Target, a y4mF-family transcriptional regulator from Bacillaceae: MNNDGRKHELVNQAIEDFGGLLQDYRRKYFLTLEDMASLVGCSASYIHRIEHGKRNPEIDFRIKVLTMGMNWSTERVYLFLEEVIYREQKRKAE

Starting antibody Fv, numbered sequentially along each chain: VH: EVHLVESGGALVKPGGSLKLSCAASGFISKNDLRSWVRQTPDKRLEWVATISNIGGRAYYPDSVKGQFTISRDNAKNTLYLQMSSLKSEDTAMYYCSITDKDGFLYWGQGTSVTVSS VL: DVLMTQTPLSLPVSLGDQASISCKSSQSSQDGTGSWFLEWYLQKPGQSPKLLVYKVSNQNSGVPDRFSGSGSGTDFTLKISRVEAEDLGTYYCFQQYDGGPAFGGGTKLEIK

Co-folded model of the target and the binder:
Amino acid sequence: MNNDGRKHELVNQAIEDFGGLLQDYRRKYFLTLEDMASLVGCSASYIHRIEHGKRNPEIDFRIKVLTMGMNWSTERVYLFLEEVIYREQKRKAE
Amino acid sequence: EVHLVESGGALVKPGGSLKLSCAASGFISKNDLRSWVRQTPDKRLEWVATISNIGGRAYYPDSVKGQFTISRDNAKNTLYLQMSSLKSEDTAMYYCSITDKDGFLYWGQGTSVTVSS
Amino acid sequence: DVLMTQTPLSLPVSLGDQASISCKSSQSSQDGTGSWFLEWYLQKPGQSPKLLVYKVSNQNSGVPDRFSGSGSGTDFTLKISRVEAEDLGTYYCFQQYDGGPAFGGGTKLEIK
């Protein structure tokens, strides 16, 4: 079983295309907008807007979605945060 | 590791009924999908049922809707497939599968169902 | 319901040959979101399927560079640039839609 590359790609997608990541997961696991909204603690309309690029949620809300809605492990959240910090540091250095 | 063991496959007459079981063991995530997939004699894989943990909803292709019923018993970590009104085209090896929270697909060794007069 | 048609069903090759496997979907999974659920798996006898490629073209970790996926819409391809003995087995495309998972019928990669 080899999942290391997939974990890295999911982290990159969570930064670069959060709406797409969320929609892919929801559809793959047969979750309605209402199911996801209930898991995360927001409106189905808000989930819909995120998935279609009409909202760009802040990092704290992304973590809520990733953990409560998409069942990400603490390890994967850690990798996500490391990558966010790395990209911010790289951007400031440029 | 996830281990899946199917059972209950048999030779049945057309119009008969059969209930398959799939016992799961090992590490299994809370938010998984569980499915039944059959491999027909011509080696085609056909999805026949999925049940989600969230919401408890079952999904079927039109070809078996109303004929098959998927269910799960989370306390026993067991997945079931109730089949009724069986026809010769339902002859196949039946596999259970789990898609875990990370998208990895696990499936068992299968149980054989033959529908013949 | 979505049908996934794989061709060829059997693909005899010599070691070192290029191999190409086609998967065609009866319906597109791209409904304006840009999401592609298409995956490729290799199954050897007595083993569980192993993920080779996810989201059409993303190579899974540890998979040799000789495996590549491509495609869009309803047409998808898995290529193996130089077939090795360890690549032999049955390949399946797999796609998840709102209407349920769909598998291709399989392609047996075997020695001539």

Every structure here, and every gain, loss or neutral effect, is a computational estimate rather than a measurement.

## Mutant 1

The predicted binding call for heavy-chain D100N with light-chain D98S is a loss. Originally, the D100 backbone in CDR-H3 hydrogen-bonds to target Y29, and D98 in CDR-L3 forms a salt bridge with target R27. Serine cannot supply that charge, but the mutant has no reliably modelled pose, so the cause is uncertain. The starting Fv remains the working design.

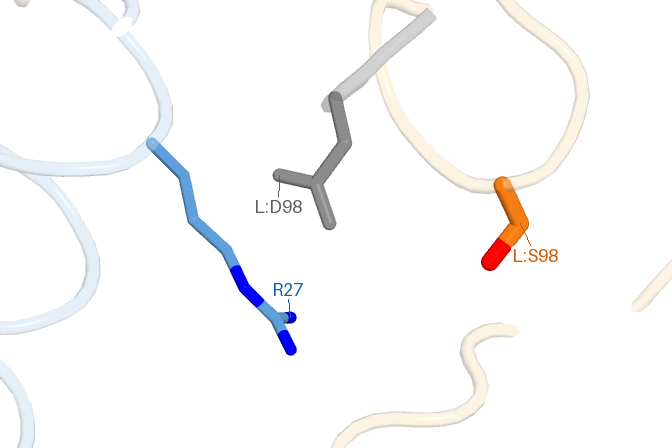
Light-chain D98S, overlaid on the earlier pose near target R27, with the old side chain gray, the new one orange and target residues blue. Each close-up shows one of several predicted models, with close polar atoms joined by dashes; the text counts only contacts that most of the models share.

## Mutant 2

Checked in silico, light-chain G32S looks like an upgrade. The CDR-L1 glycine makes no steady contact, whereas serine hydrogen-bonds to target Q13, D24 and the G20 backbone. A small hydroxyl appears to suit this polar patch, outweighing a lost salt bridge between light-chain E39 and target K28. G32S joins the working design.

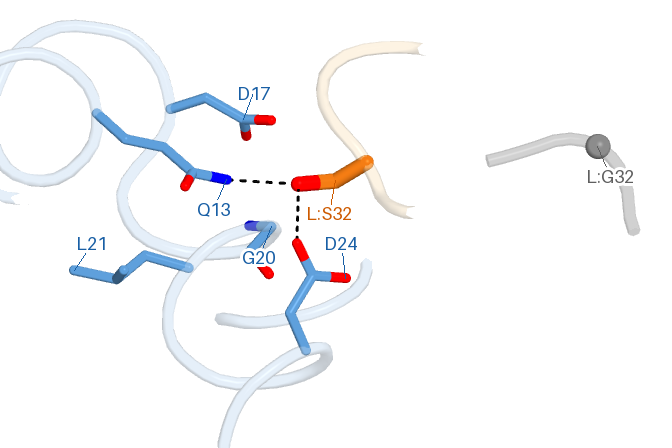
Light-chain G32S among target Q13, G20 and D24, with the old binder overlaid on the new pose.

## Mutant 3

The binder bearing light-chain D31N is predicted to stick about as well as the working design. This CDR-L1 aspartate lies against target D24, pairing like charges. Asparagine removes the repulsion but also most of the contact, and the two effects may cancel. The mutation is set aside.

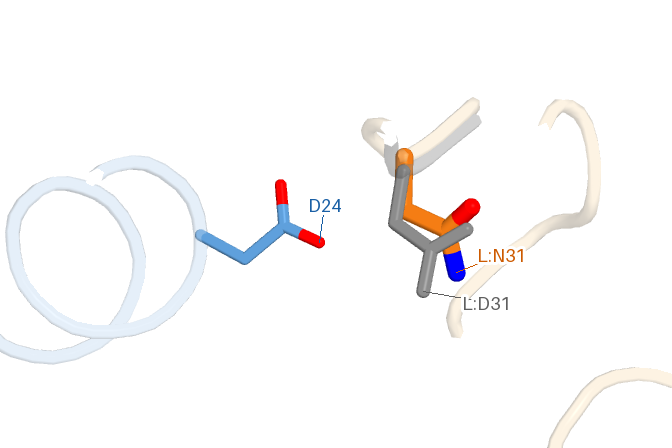
Light-chain D31N beside target D24.

## Mutant 4

When heavy-chain G103Y and light-chain T33S are introduced, the modelled complex is about as tight as before. In CDR-H3, tyrosine trades glycine's backbone hydrogen bond to target Y29 for one to R6, and packs against R6, L10, K28 and Y29. Light-chain position 33 loses its faint contact with target Q13. The extra packing brings no evident net benefit, and neither mutation is kept.

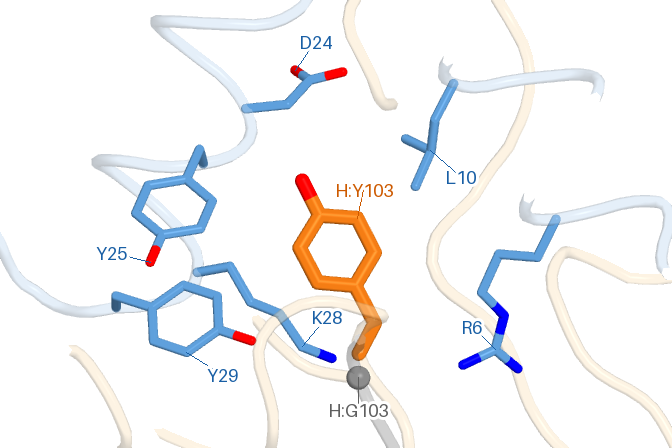
Heavy-chain G103Y among target R6, L10, K28 and Y29.

## Mutant 5

When you put in heavy-chain I54V and F104N with light-chain V56G and G100I, predicted affinity holds. In CDR-H2, valine covers target L31, D35 and L39 just as isoleucine does, so the extra carbon seems dispensable. Heavy-chain position 104 exchanges packing on target N2 for a hydrogen bond to N3. The light-chain positions have little or no target contact either way. The working design is unchanged.

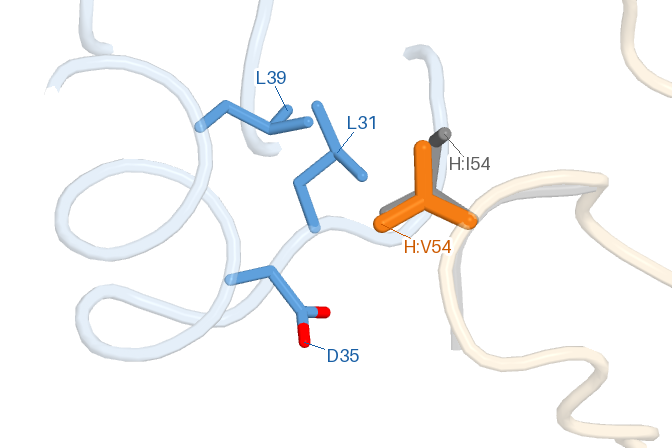
Heavy-chain I54V beside target L31, D35 and L39.

## Mutant 6

The computed call for heavy-chain N31R with S52N is a gain. In CDR-H1, N31 hydrogen-bonds to target Y25 and the G69 backbone. Arginine gives up the Y25 bond but reaches the backbones of both M68 and G69 and lies against L39 and N71. Its long side chain, tipped with hydrogen-bond donors, is well suited to backbone carbonyls.

In CDR-H2, S52 only grazes the target, while asparagine packs against target F30 and bonds to its backbone. Either mutation could drive the gain, and both are carried forward.

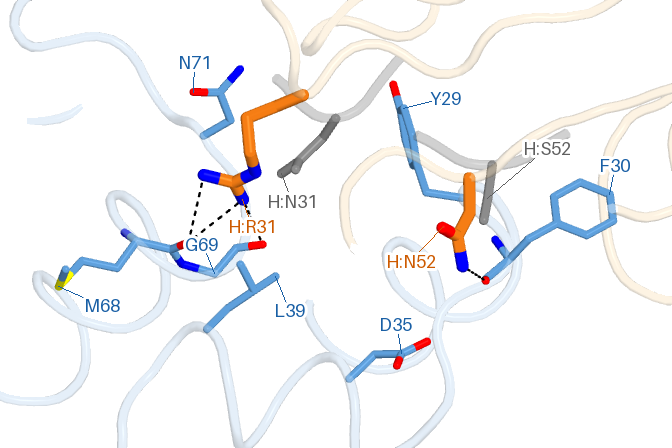
Heavy-chain N31R and S52N with target F30, L39, M68, G69 and N71.

## Mutant 7

In silico, heavy-chain R31K with D102N looks like a major downgrade. Lysine keeps the charge of R31 but lacks the branched tip that bonds to target M68 and G69. Asparagine removes the CDR-H3 charge that pairs with target R76. Both are plausible costs, though no dependable pose emerges to confirm either. Both mutations are dropped.

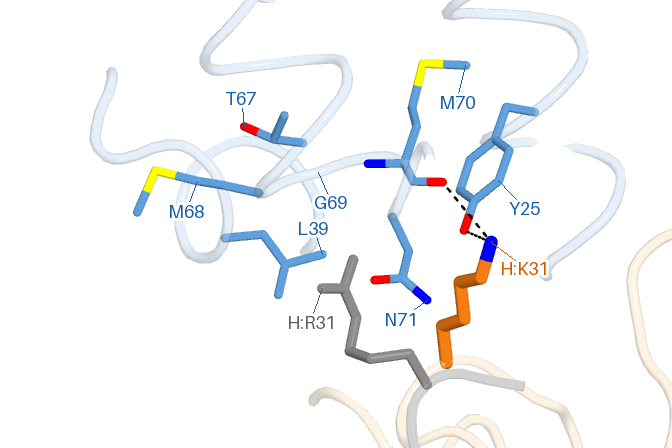
Heavy-chain R31K near target L39, M68, G69 and N71.

## Mutant 8

The binder bearing light-chain N60E is expected to hold the target as well as the working design does. This framework asparagine only brushes target N3, while glutamate forms a salt bridge with R6. Meanwhile, heavy-chain N52 loses its packing on target F30. A new charge pair evidently need not improve the whole interface, and N60E is not adopted.

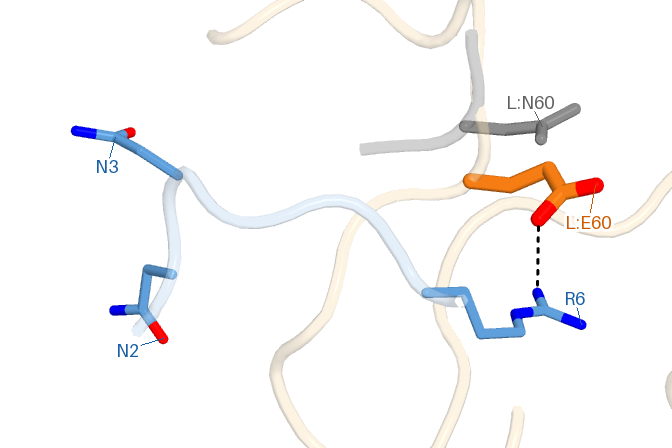
Light-chain N60E near target N2, N3 and R6.

## Mutant 9

With heavy-chain R31N and R57K introduced, the predicted complex is weaker. N31 retains the bond to the target G69 backbone but loses M68, L39 and N71. In CDR-H2, lysine fails to maintain the salt bridge that R57 makes with target D35. Arginine's reach and shape probably matter at one or both sites, and both arginines stay.

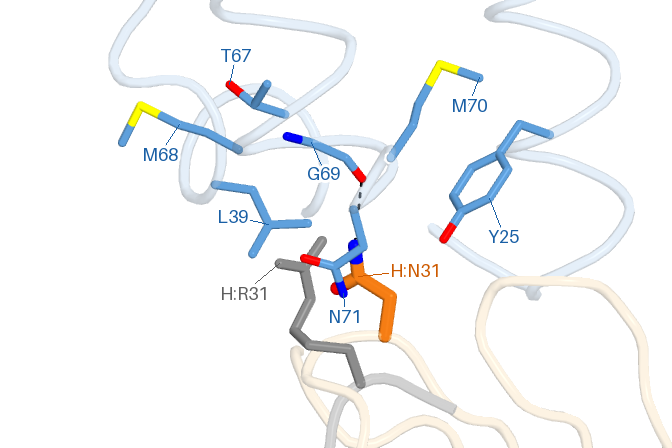
Heavy-chain R31N near target L39, M68, G69 and N71.

## Mutant 10

When you put heavy-chain I54T and F104Y into the binder, computed affinity stays level. Threonine gives up the packing on target L31, D35 and L39, leaving only a light touch on L31. Tyrosine keeps phenylalanine's contact with target N3 but not R6. These contacts seem to contribute little here, and neither mutation is retained.

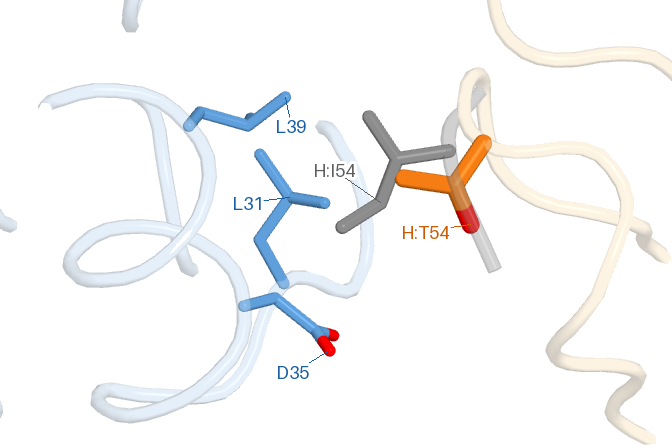
Heavy-chain I54T near target L31, D35 and L39.

## Mutant 11

The predicted call for heavy-chain D102K with light-chain T33G, F37W and N60T is a loss. Reversing the charge at heavy-chain 102 removes the salt bridge to target R76. On the light chain, G33 loses the packing on target Q13, W37 keeps K28 but loses D24, and T60 makes no steady contact.

The pose shifts, and heavy-chain R57 parts from target D35. The charge reversal is a reasonable suspect, but it is not tested alone. All four mutations are discarded.

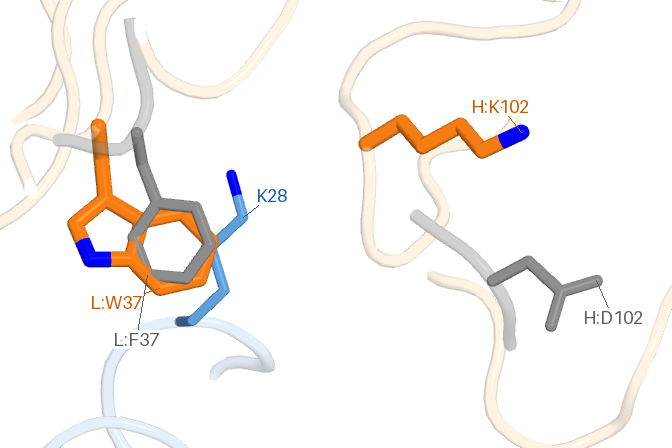
Heavy-chain D102K and light-chain F37W near target K28, with the old binder overlaid on the new pose.

## Mutant 12

Checked in silico, heavy-chain F104D with light-chain D31N comes out as an upgrade. In CDR-H3, aspartate replaces packing on target N3 and R6 with a salt bridge to R6. Light-chain N31 turns a like-charge encounter with target D24 into a hydrogen bond. The pose shifts, bringing heavy-chain W47 against target F30.

Better charge matching is a likely explanation. D31N alone is neutral in an earlier background, so the gain may need F104D or the combination. Both enter the working design.

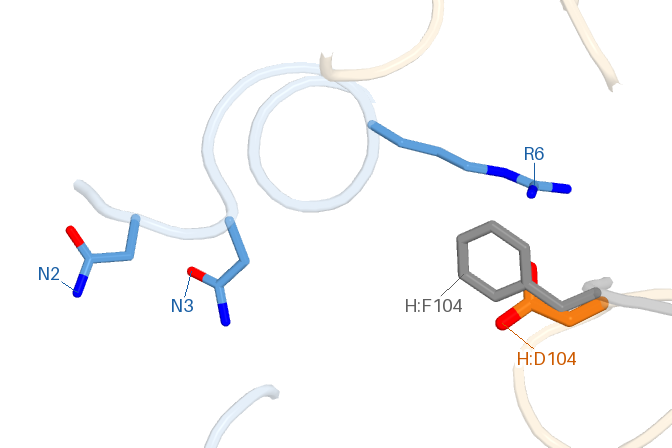
Heavy-chain F104D near target N2, N3 and R6.

## Mutant 13

The binder bearing heavy-chain N52L and G103T with light-chain F37W and E39Y is predicted to stick far worse than the working design. On the heavy chain, L52 contacts target F30 but its side chain cannot hydrogen-bond to the backbone, and T103 loses the bond to Y29. On the light chain, W37 and Y39 both lose touch with target K28.

The pose moves, pulling heavy-chain W47 and T50 off target F30. Disruption around K28, Y29 and F30 probably explains the fall, and nothing is kept.

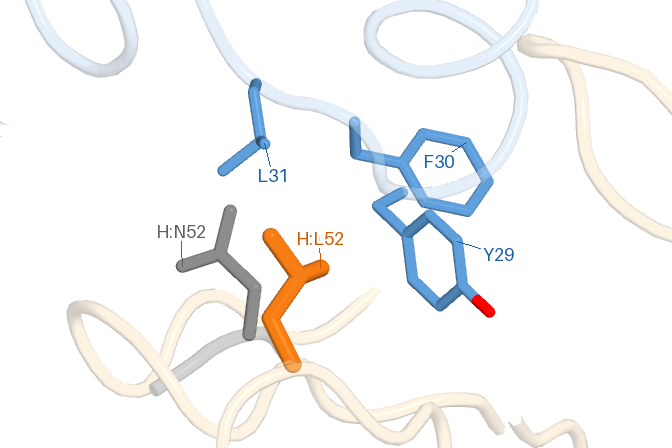
Heavy-chain N52L beside target Y29, F30 and L31.

## Mutant 14

When heavy-chain I54V and light-chain Q96G are introduced, the modelled complex is no tighter or weaker. Valine keeps target L31 and D35 and adds L39. In CDR-L3, glycine gives up glutamine's packing on target R27 and K28 and its bond to the R27 backbone. A new bond from the light-chain Q30 backbone to R27 may partly compensate. The working design stands.

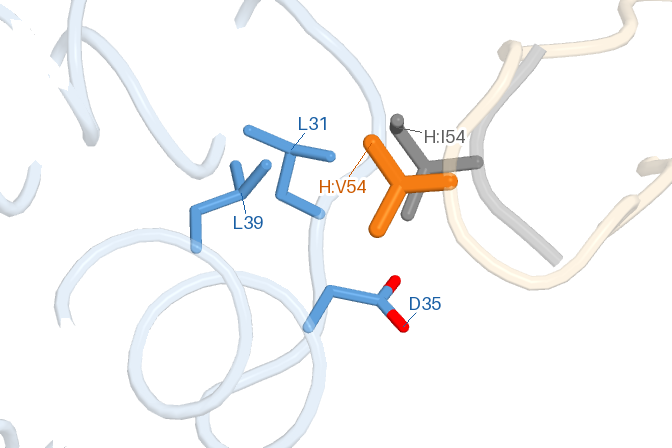
Heavy-chain I54V against target L31, D35 and L39.

## Mutant 15

When you combine heavy-chain I54V, T99L and G103Y with light-chain S29P, predicted affinity rises. V54 again adds target L39. In CDR-H3, leucine extends threonine's contact with target Y29 to K28, while Y103 trades a backbone hydrogen bond for packing on R6, L10, K28 and Y29. Light-chain P29 loses a backbone bond to target R27, and the salt bridge from heavy-chain D104 to target R6 also disappears.

Fuller nonpolar packing around K28 and Y29 may outweigh these losses. I54V and G103Y each appear in earlier neutral mutants, however, and no single mutation can be credited. All four are carried forward.

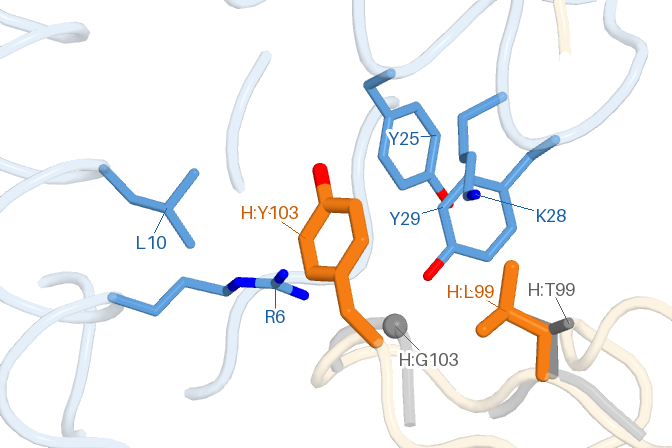
Heavy-chain G103Y and T99L among target R6, L10, K28 and Y29.

## Mutant 16

The computed call for heavy-chain N53F with K101I is a loss. Phenylalanine brings an idle CDR-H2 position against target L31 and L39, and isoleucine in CDR-H3 keeps lysine's contact with N71. Elsewhere, heavy-chain R31 loses target Y25 and L39, and W47 loses F30. The new ring may displace R31 from L39, so added packing could come at a neighbour's expense. Neither mutation is kept.

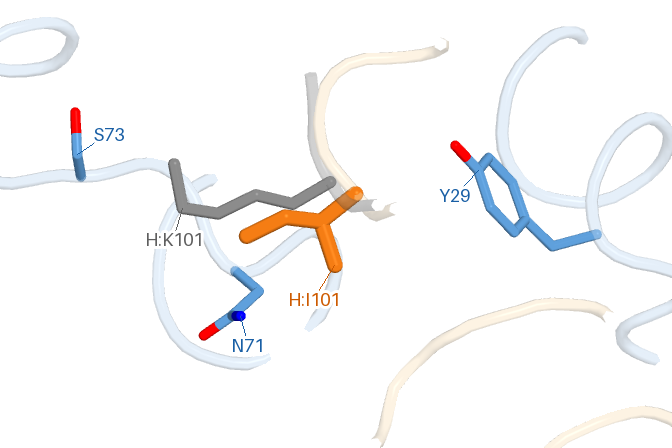
Heavy-chain K101I near target Y29, N71 and S73.

## Mutant 17

In silico, heavy-chain L33P with light-chain Q96G looks like a wash. In CDR-H1, proline keeps leucine's contact with target Y29 but loses F30. Glycine sheds glutamine's packing on target K28 and F30 and its bond to the K28 backbone. The contacts do not readily explain this tolerance, although Q96G has now appeared in two neutral mutants. The working design is unchanged.

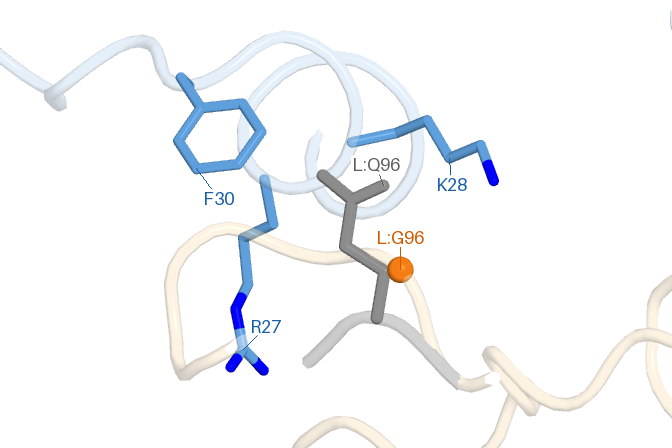
Light-chain Q96G near target R27, K28 and F30.

## Mutant 18

The binder bearing heavy-chain R31T and light-chain Y97F is predicted to stick less well than the working design. T31 keeps the hydrogen bond to target Y25 but no longer reaches L39, M68, G69 or N71. In CDR-L3, phenylalanine packs against target R27 just as tyrosine does. Losing the arginine is therefore the likelier cause, and both mutations are dropped.

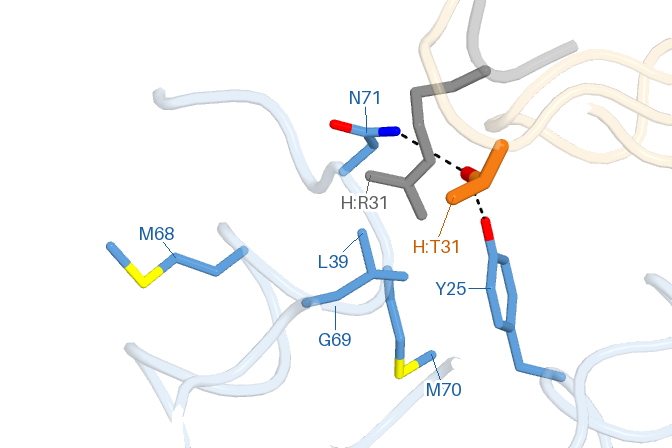
Heavy-chain R31T near target Y25, L39, M68, G69 and N71.

## What the target wants

The best design is mutant 15, which has a confidently modelled interface and is predicted to bind far better than the start. It carries heavy-chain N31R, S52N, I54V, T99L, G103Y and F104D, with light-chain S29P, D31N and G32S.

Final sequence: VH: EVHLVESGGALVKPGGSLKLSCAASGFISKRDLRSWVRQTPDKRLEWVATINNVGGRAYYPDSVKGQFTISRDNAKNTLYLQMSSLKSEDTAMYYCSILDKDYDLYWGQGTSVTVSS VL: DVLMTQTPLSLPVSLGDQASISCKSSQSPQNSTGSWFLEWYLQKPGQSPKLLVYKVSNQNSGVPDRFSGSGSGTDFTLKISRVEAEDLGTYYCFQQYDGGPAFGGGTKLEIK

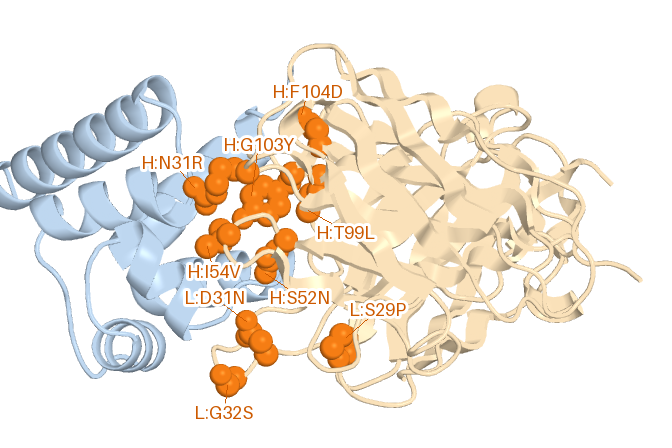
The final complex, with the target pale blue, the binder pale orange and side chains that differ from the start as orange spheres.

The predictions favor nonpolar and aromatic packing around target K28, Y29 and F30, supplied by heavy-chain residues including W47, L99 and Y103, with heavy-chain N52 bonding to the F30 backbone. They favor arginine at heavy-chain 31 to reach the target M68 and G69 backbones. Near target Q23 and D24, they favor small, neutral hydrogen-bonding groups such as light-chain N31 and S32, with G32S the only gain traced to a single mutation.

They also favor keeping the salt bridges from heavy-chain R57 to target D35, heavy-chain D102 to target R76, and light-chain D98 to target R27. Every mutant altering one of these binder residues fares worse, though each also carries other mutations. Heavy-chain 54 and light-chain 96 appear more forgiving, and a salt bridge to target R6 seems optional.

The predictions argue against substituting lysine for the contacting arginines, and against bulky additions that disturb existing contacts around target K28, F30 or L39.